# Designing a minibinder against the flagellar protein FliL

The surface covered here is a patch where one helix of the target lies beside several β-strands. The helix offers arginines, a glutamate and leucines; the strands offer aromatic residues, a lysine and a buried-looking glutamate. The target is FliL from *Glaciecola* sp., a protein associated with the bacterial flagellar motor, and the sequence may be one domain of it. The binder is a helical minibinder of 90 residues.

Both the structures and the changes in binding come from a computational model's judgment of predicted interfaces; nothing here was measured.

Target sequence: MELSMRLLFISLCTCLCLFHANPSLAEDEPAPVGYLSLDPEIVTNYVTGNSSRIGFLRIAIELMVSDLAMIPEAEHHLPLMRAVIIDVIGKKDEAQIKSLTGREALRLDILKELRMALKSELGEDVIKDLFFTKYLYNT

Starting binder sequence: MTKDEIRILKKALDFGAEGGIPDFSLKPEGIKFIASLLRKVISGKDAPLFSEKQKRVAREYLKLLEKVAKAKSNEEKDRLEEEFLRKIRQ

Predicted structure:
Amino acid sequence: MELSMRLLFISLCTCLCLFHANPSLAEDEPAPVGYLSLDPEIVTNYVTGNSSRIGFLRIAIELMVSDLAMIPEAEHHLPLMRAVIIDVIGKKDEAQIKSLTGREALRLDILKELRMALKSELGEDVIKDLFFTKYLYNT
Amino acid sequence: MTKDEIRILKKALDFGAEGGIPDFSLKPEGIKFIASLLRKVISGKDAPLFSEKQKRVAREYLKLLEKVAKAKSNEEKDRLEEEFLRKIRQ
């Protein structure tokens, strides 16, 4: 019983020090997001269901960068990002390119691969999200 | 909405009005976020910044997202998108 009282007293003192030393009112403002356009549009091919024809996909991409200050560093890697995007698209077939669910899967695959590539180059997650602002295919 | 969000939405809605495929997530969280932005295009404080053509596309996108949220299969979602594209292309 007395040992329990001493442990309680020590714990109480520690808690009081933490309360006085660490006010919860931090003034940190979350970093503003930025947007990076991958200009010019990406034009690449895909294999049609006919297999004797080559389809073309033309896309415009906006990247949401988690911290606006990181835009210049992300811009320095535009050639890498374009190569990654083209590689991911090149693995898709016509049905995946031409459907709503295939387009969403493509968006998520590109996002995943871009996040990995930039984390490898910059040491941190830079890309928060990705949007297509143009998505045009022909047959 | 931020200045960038407005710019990006204008670009996407203009392309949708030309019969392009809309950009949106099929996960509930993404659908909710995009739907909230589209409602701001239609009737929010920034709505005057958008054209009637852009607002028409935004209304049809919003209807599509509501139907997609209830769809039970990927085939149904893809069919709903084709219906949307027919409406936009008229």
């Amino acid at each position: 019983m007395e040992l329990s009282m001493r442990l309680l007293f020590i714990s109480l003192c520690t808690c009081l020090c933490l309360f006085h030393a660490n006010p919860s009112l931090a003034e940190d403002e979350p970093a503003p997001v930025g947007y990076l356009s991958l200009d010019p549009e990406i034009v690449t091919n895909y294999v049609t269901g006919n297999s004797s024809r080559i389809g073309f996909l033309r896309i415009a991409i906006e990247l949401m960068v988690s911290d606006l200050a990181m835009i210049p560093e992300a811009e320095h890697h535009l050639p890498l990002m374009r190569a990654v995007i083209i590689d991911v698209i090149g693995k898709k077939d016509e049905a995946q390119i031409k459907s709503l669910t295939g387009r969403e899967a493509l968006r998520l695959d590109i996002l995943k691969e871009l996040r990995m590539a930039l984390k490898s180059e910059l040491g941190e997650d830079v890309i928060k999200d990705l949007f297509f602002t143009k998505y045009l295919y022909n047959t | 909405m931020t200045k960038d969000e407005i710019r990006i939405l204008k670009k996407a809605l203009d392309f949708g009005a030309e019969g392009g495929i809309p950009d949106f997530s099929l996960k509930p969280e993404g659908i909710k976020f995009i739907a909230s932005l589209l409602r701001k295009v239609i009737s929010g404080k920034d709505a005057p910044l958008f054209s009637e053509k852009q607002k028409r596309v935004a209304r049809e996108y919003l209807k599509l997202l509501e139907k997609v949220a209830k769809a039970k299969s990927n085939e149904e979602k893809d069919r709903l998108e084709e219906e949307f594209l027919r409406k936009i292309r008229q």

In the starting model, three parts of the binder met the target. Helix 1 ran along the strands, with Arg7 and Lys11 in salt bridges to the target's Glu62, Ile8 against Tyr35 and Glu62, and Phe15 against Lys134, Tyr135 and Leu136. The loop after helix 1 placed Asp23 and Leu26 by the target's helix. Helix 4 added Asp78 and Glu81 near the start of that same helix.

## D78T and E81W

This mutant changed two helix 4 positions, and together D78T and E81W were predicted to diminish binding. Asp78 had hydrogen-bonded to Thr101 and to the backbone of Leu100 and Thr101, while Glu81 hydrogen-bonded to the backbone of Leu100 and rested on its side chain. The model found no reliable placement for the mutant. Losing two acidic groups that made these bonds may be the reason, but the pair cannot be split. The starting design remained the best.

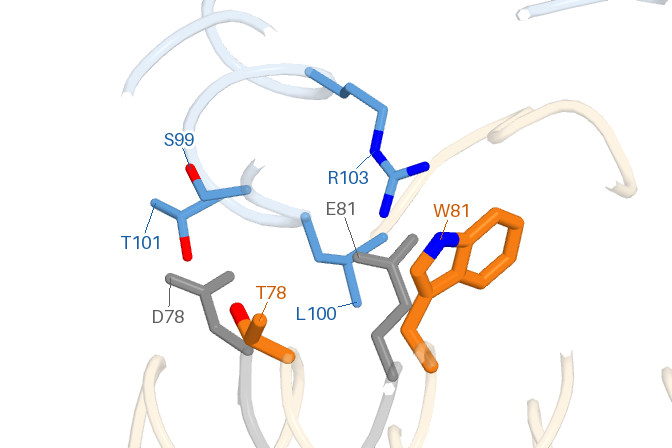
Close-up of D78T and E81W, with the old side chains in gray, the new ones in orange, and the target's Ser99, Leu100, Thr101 and Arg103 in blue. These views use one predicted model apiece and draw its polar contacts as dashes; the text goes by what most predictions agree on, which may be fewer bonds.

## I8Y

In helix 1, I8Y was predicted to diminish binding. Ile8 had sat against the target's Tyr35 and Glu62. With tyrosine there, the model gave no trustworthy pose, so no new contacts can be read. Tyrosine is much larger than isoleucine and carries a hydroxyl, which may suit this spot less well. The change was dropped.

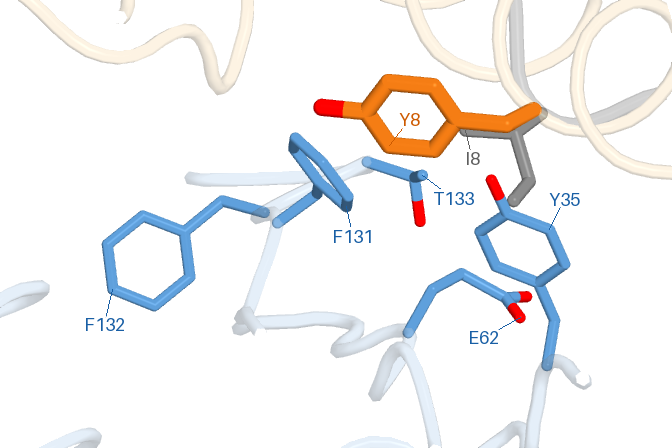
Close-up of I8Y, laid onto the earlier design's pose, with the target's Tyr35, Glu62, Phe131, Phe132 and Thr133.

## F15M and L26F

One change fell in helix 1 and one in the loop: F15M and L26F, jointly predicted to diminish binding. Phe15 had covered Lys134, Tyr135 and Leu136 on the target's strand; Leu26 had touched Leu100, Thr101 and Glu104 on its helix. The mutant's placement was uncertain. Methionine gives up an aromatic ring, which may matter at position 15, but nothing here separates the two changes. Neither was kept.

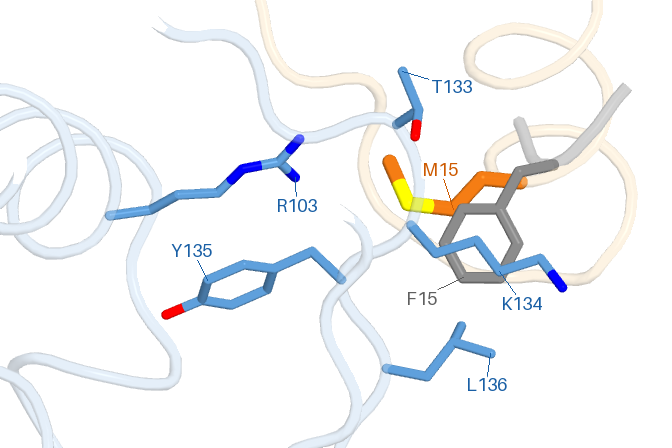
Close-up of F15M, with the target's Arg103, Thr133, Lys134, Tyr135 and Leu136.

## R7Y

R7Y, also in helix 1, was predicted to diminish binding. Arg7 had formed a salt bridge with the target's Glu62. Tyrosine is uncharged and cannot replace that pairing, a likely reason for the loss, although the model offered no dependable pose to confirm it. Arg7 stayed.

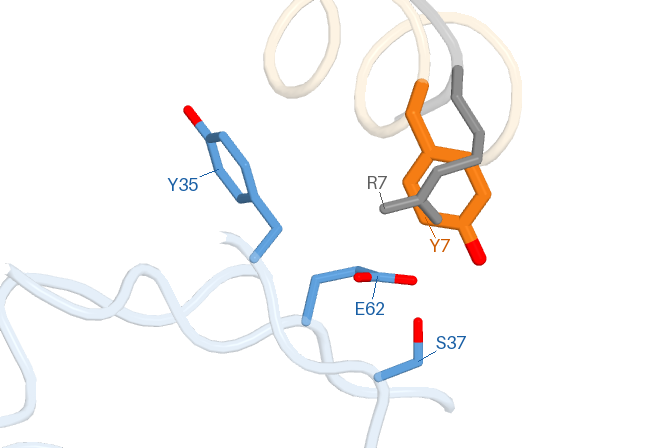
Close-up of R7Y, laid onto the earlier design's pose, with the target's Tyr35, Ser37 and Glu62.

## K27E

At loop position 27, K27E reversed a charge, and the model predicted a large boost to binding. The contacts do not explain it. Neither Lys27 nor Glu27 held a steady contact with the target, and the shifted pose even lost Lys11's salt bridge with Glu62 and Asp78's packing on Ser99. K27E was carried forward, making this mutant the best design so far.

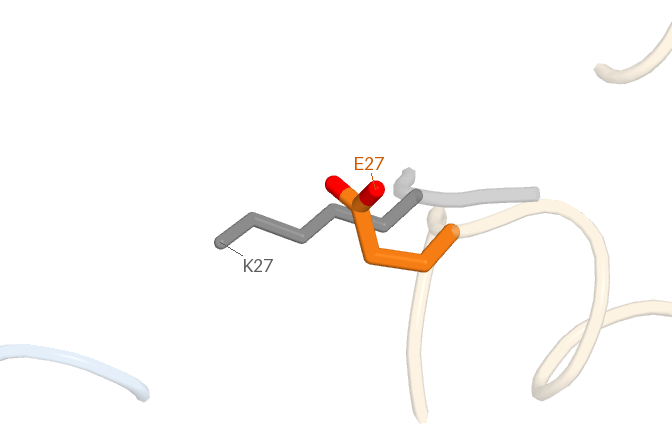
Close-up of K27E, where no target residue lies close enough to be drawn.

## D23S and N74D

This mutant paired D23S in the loop with N74D in helix 4, and the two together were predicted to boost binding. Asp23 had a salt bridge with the target's Arg103 but also sat near Glu104, which carries the same negative charge. Ser23 kept a hydrogen bond to Arg103, contact with Phe132 and a backbone-to-backbone hydrogen bond with Phe132. Position 74 touched Thr101 before and after. Elsewhere, Phe24 lost a backbone hydrogen bond to Arg107, and Glu81 lost its bond to the backbone of Leu100. Relief of the repulsion near Glu104 may have helped, though the changes were not tested apart. Both were carried forward.

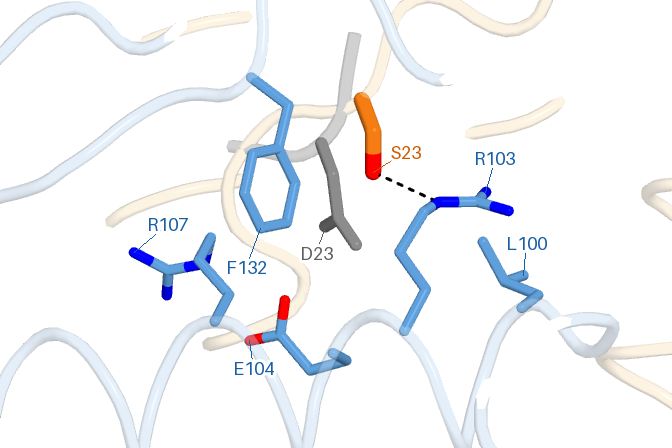
Close-up of D23S, with the target's Leu100, Arg103, Glu104, Arg107 and Phe132.

## S25E and E81R

S25E in the loop and E81R in helix 4 were together predicted to diminish binding by a large margin. In the best design so far, Ser25 hydrogen-bonded to the target's Arg107, while Glu81 rested on Leu100 and now formed a salt bridge with Arg103. No confident arrangement emerged for the mutant. Arginine at 81 would put a positive charge where a negative one had paired with Arg103, a plausible cause, but S25E might share the blame. Both changes were set aside.

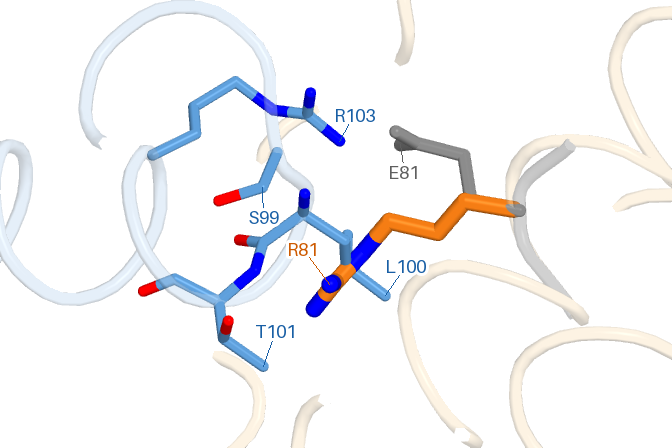
Close-up of E81R, laid onto the earlier design's pose, with the target's Ser99, Leu100, Thr101 and Arg103.

## E81K

E81K changed the same helix 4 position by itself, and again a large drop in binding was predicted. Glu81's salt bridge with Arg103 and its contact with Leu100 disappeared; Lys81 instead hydrogen-bonded to the backbone of the target's Lys98. Asp78 also lost its bonds to Thr101. A few contacts appeared elsewhere, including an Asp74 hydrogen bond to Thr101, without making up the difference. Lysine's positive charge probably suits a site beside Arg103 poorly. Glu81 was retained.

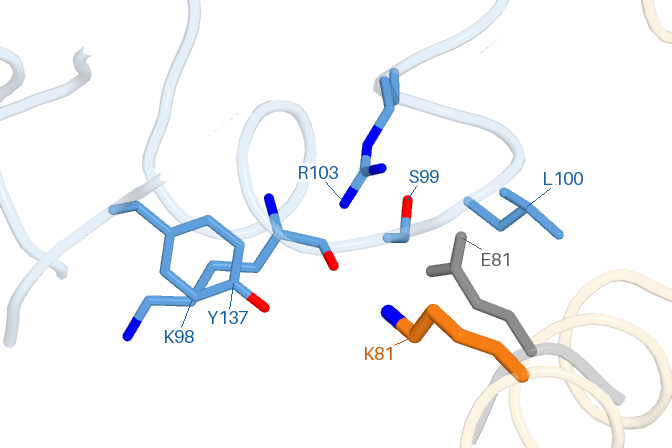
Close-up of E81K, with the target's Lys98, Ser99, Leu100, Arg103 and Tyr137.

## I21V and P22F

With two neighboring loop changes, I21V and P22F, the mutant was predicted to boost binding by a large margin. Ile21 had touched only Tyr137; Val21 met Arg103 and Tyr135 and gained a backbone-to-backbone hydrogen bond with Tyr135. Pro22 had made only slight contact with Phe132, whereas Phe22 lay against Thr133. Glu5 also gained a hydrogen bond to Tyr35, while Phe15 lost its contact with Tyr135. The fuller contact along the strand may account for the gain, but credit cannot be divided. Both changes were carried forward.

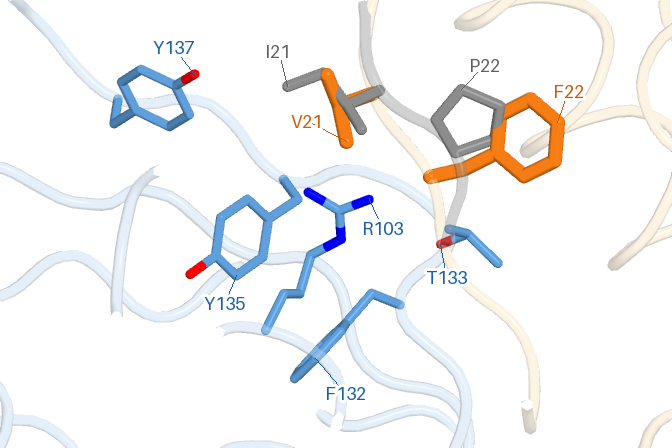
Close-up of I21V and P22F, with the target's Arg103, Phe132, Thr133, Tyr135 and Tyr137.

## L26N

L26N, in the loop, was predicted to leave binding about the same. Leu26 had touched the target's Leu100 and Glu104, and its backbone hydrogen-bonded to Glu104. Asn26 gave up Leu100 but kept both the contact and the backbone bond with Glu104. Because that bond does not depend on the side chain, it may explain the tolerance. The best design so far kept Leu26.

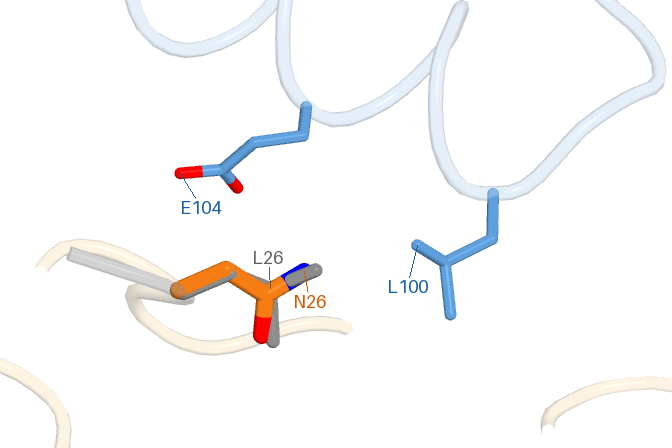
Close-up of L26N, with the target's Leu100 and Glu104.

## L26M and F33Q

L26M in the loop and F33Q in helix 2 together brought no clear change in predicted binding. Met26 reproduced all of Leu26's contacts. Phe33 had rested on the target's Met64, and Gln33 held no steady contact. Glu5's hydrogen bond to Tyr35 and Ile34's packing on Phe131 also vanished. These losses evidently cost little in the model, or were offset in ways the contacts do not show. Neither change was adopted.

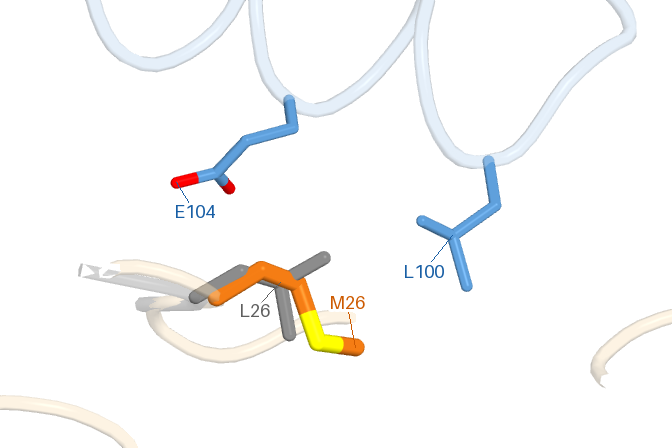
Close-up of L26M, with the target's Leu100 and Glu104.

## K11R

For K11R in helix 1, predicted binding stayed level. Lys11 had lain against the target's Thr133. Arg11 kept that contact and added salt bridges with Asp39 and Glu62. Both side chains are positive, so the swap preserves the charge that suits this acidic corner, yet the extra pairings brought no predicted gain. Lys11 remained.

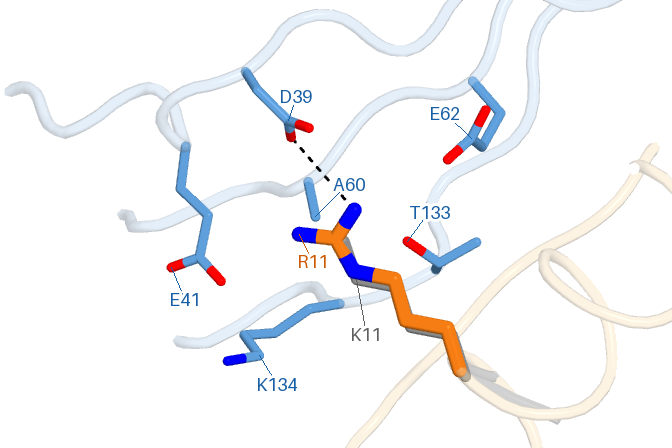
Close-up of K11R, with the target's Asp39, Glu41, Ala60, Glu62, Thr133 and Lys134.

## I8V and D74N

I8V in helix 1 and D74N in helix 4 were together predicted to make little difference to binding. Val8 still met Tyr35 and Glu62, and Asn74 still touched Thr101. Lys11 gained a hydrogen bond to Ser37 and a salt bridge with Glu62, while Glu5 lost its bond to Tyr35. Valine is, like isoleucine, a compact hydrophobic residue, which may be why position 8 accepted it. The mutant was not carried forward.

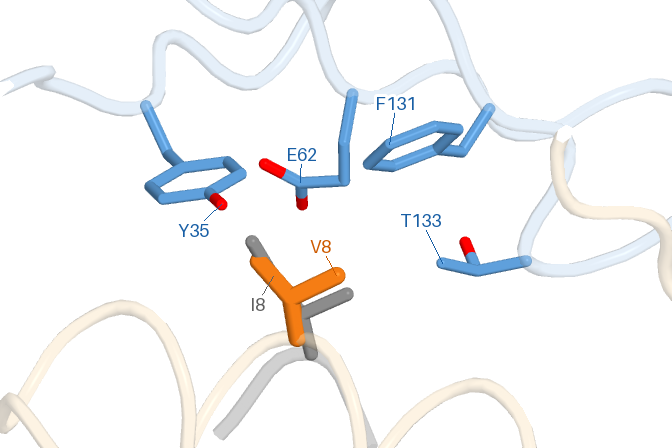
Close-up of I8V, with the target's Tyr35, Glu62, Phe131 and Thr133.

## I8Y and F15D

This mutant joined two helix 1 changes, I8Y and F15D, and was predicted to diminish binding. Tyr8 actually gained contacts: a hydrogen bond to Tyr35 and packing on Phe131 and Thr133, beyond the original Tyr35 and Glu62. Asp15 still touched Lys134 and hydrogen-bonded to the backbone of Tyr135. Against this, Glu5, Ser25 and Glu27 lost contacts with Tyr35, Arg107 and Leu108. Replacing the hydrophobic Phe15 with a charged residue may have hurt, but the contacts do not settle it. Both changes were dropped.

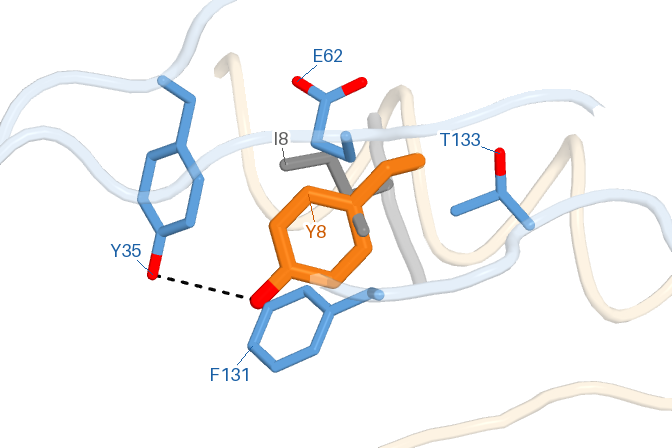
Close-up of I8Y, with the target's Tyr35, Glu62, Phe131 and Thr133.

## E5I

E5I, near the start of helix 1, was predicted to hold binding about even. Glu5 had both hydrogen-bonded to and packed against the target's Tyr35; Ile5 kept only the packing. Hydrophobic contact with the tyrosine ring may compensate for the lost bond. Glu5 was left in place.

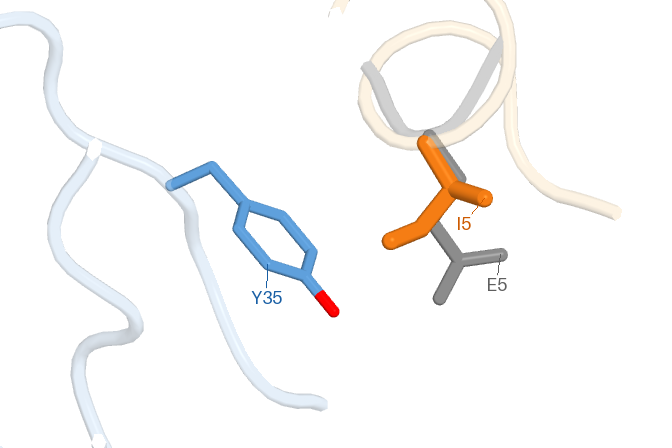
Close-up of E5I, with the target's Tyr35.

## F15Y and K77M

F15Y in helix 1 and K77M in helix 4 together produced no appreciable change in predicted binding. Tyr15 still lay against the target's Lys134, and Met77 against Thr101, just as Phe15 and Lys77 had. Tyrosine keeps the aromatic ring, which fits the tolerance at position 15. The best design so far stood unchanged.

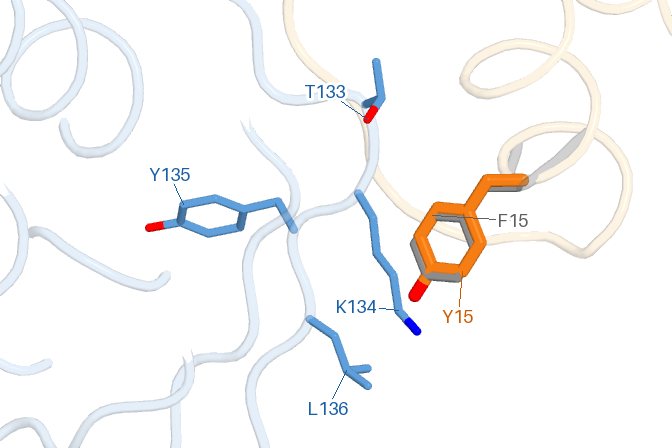
Close-up of F15Y, with the target's Thr133, Lys134, Tyr135 and Leu136.

## The overall best design

The overall best was the mutant carrying K27E, D23S, N74D, I21V and P22F, with a large predicted gain over the start and a confident modelled interface.

Final binder sequence: MTKDEIRILKKALDFGAEGGVFSFSLEPEGIKFIASLLRKVISGKDAPLFSEKQKRVAREYLKLLEKVAKAKSDEEKDRLEEEFLRKIRQ

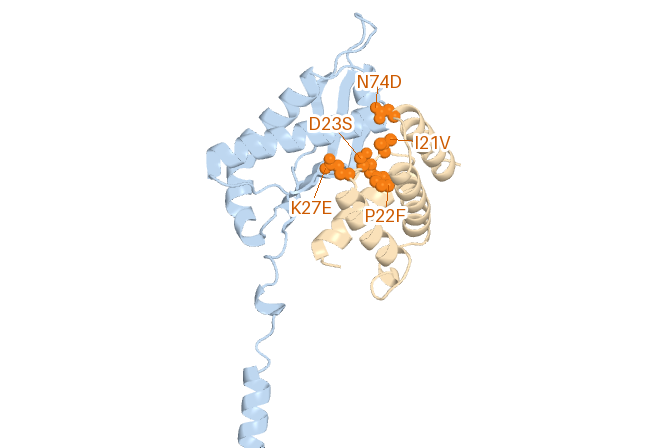
The whole final complex, with the target in pale blue, the binder in pale orange, and the side chains that differ from the start as orange spheres.

## What this target wants from a binder

The predictions most clearly favor an acidic residue at binder position 81, facing the target's Arg103. Lysine alone there was costly, and the arginine and tryptophan mutants, each with a second change, also fared worse. Asp78 makes several hydrogen bonds to Leu100 and Thr101 and is worth keeping, though it was never tested alone.

Along helix 1, the predictions favor a positive residue at 7 to pair with Glu62, and either lysine or arginine at 11. Position 8 suits a compact aliphatic residue; tyrosine did poorly there alone and in a pair. Position 15 seems to prefer an aromatic ring, a lesson tempered by the paired changes.

In the loop, valine at 21, phenylalanine at 22 and serine at 23 line the strand from Phe132 to Tyr135, and all arrived in favorable pairs. Glutamate at 27 is strongly favored for reasons the contacts leave open. Position 26 tolerates leucine, methionine or asparagine, and position 5 accepts glutamate or isoleucine, so neither looks like a strong lever.

What to avoid, on these predictions, is positive charge beside Arg103, loss of the positive charge facing Glu62, and bulk at position 8.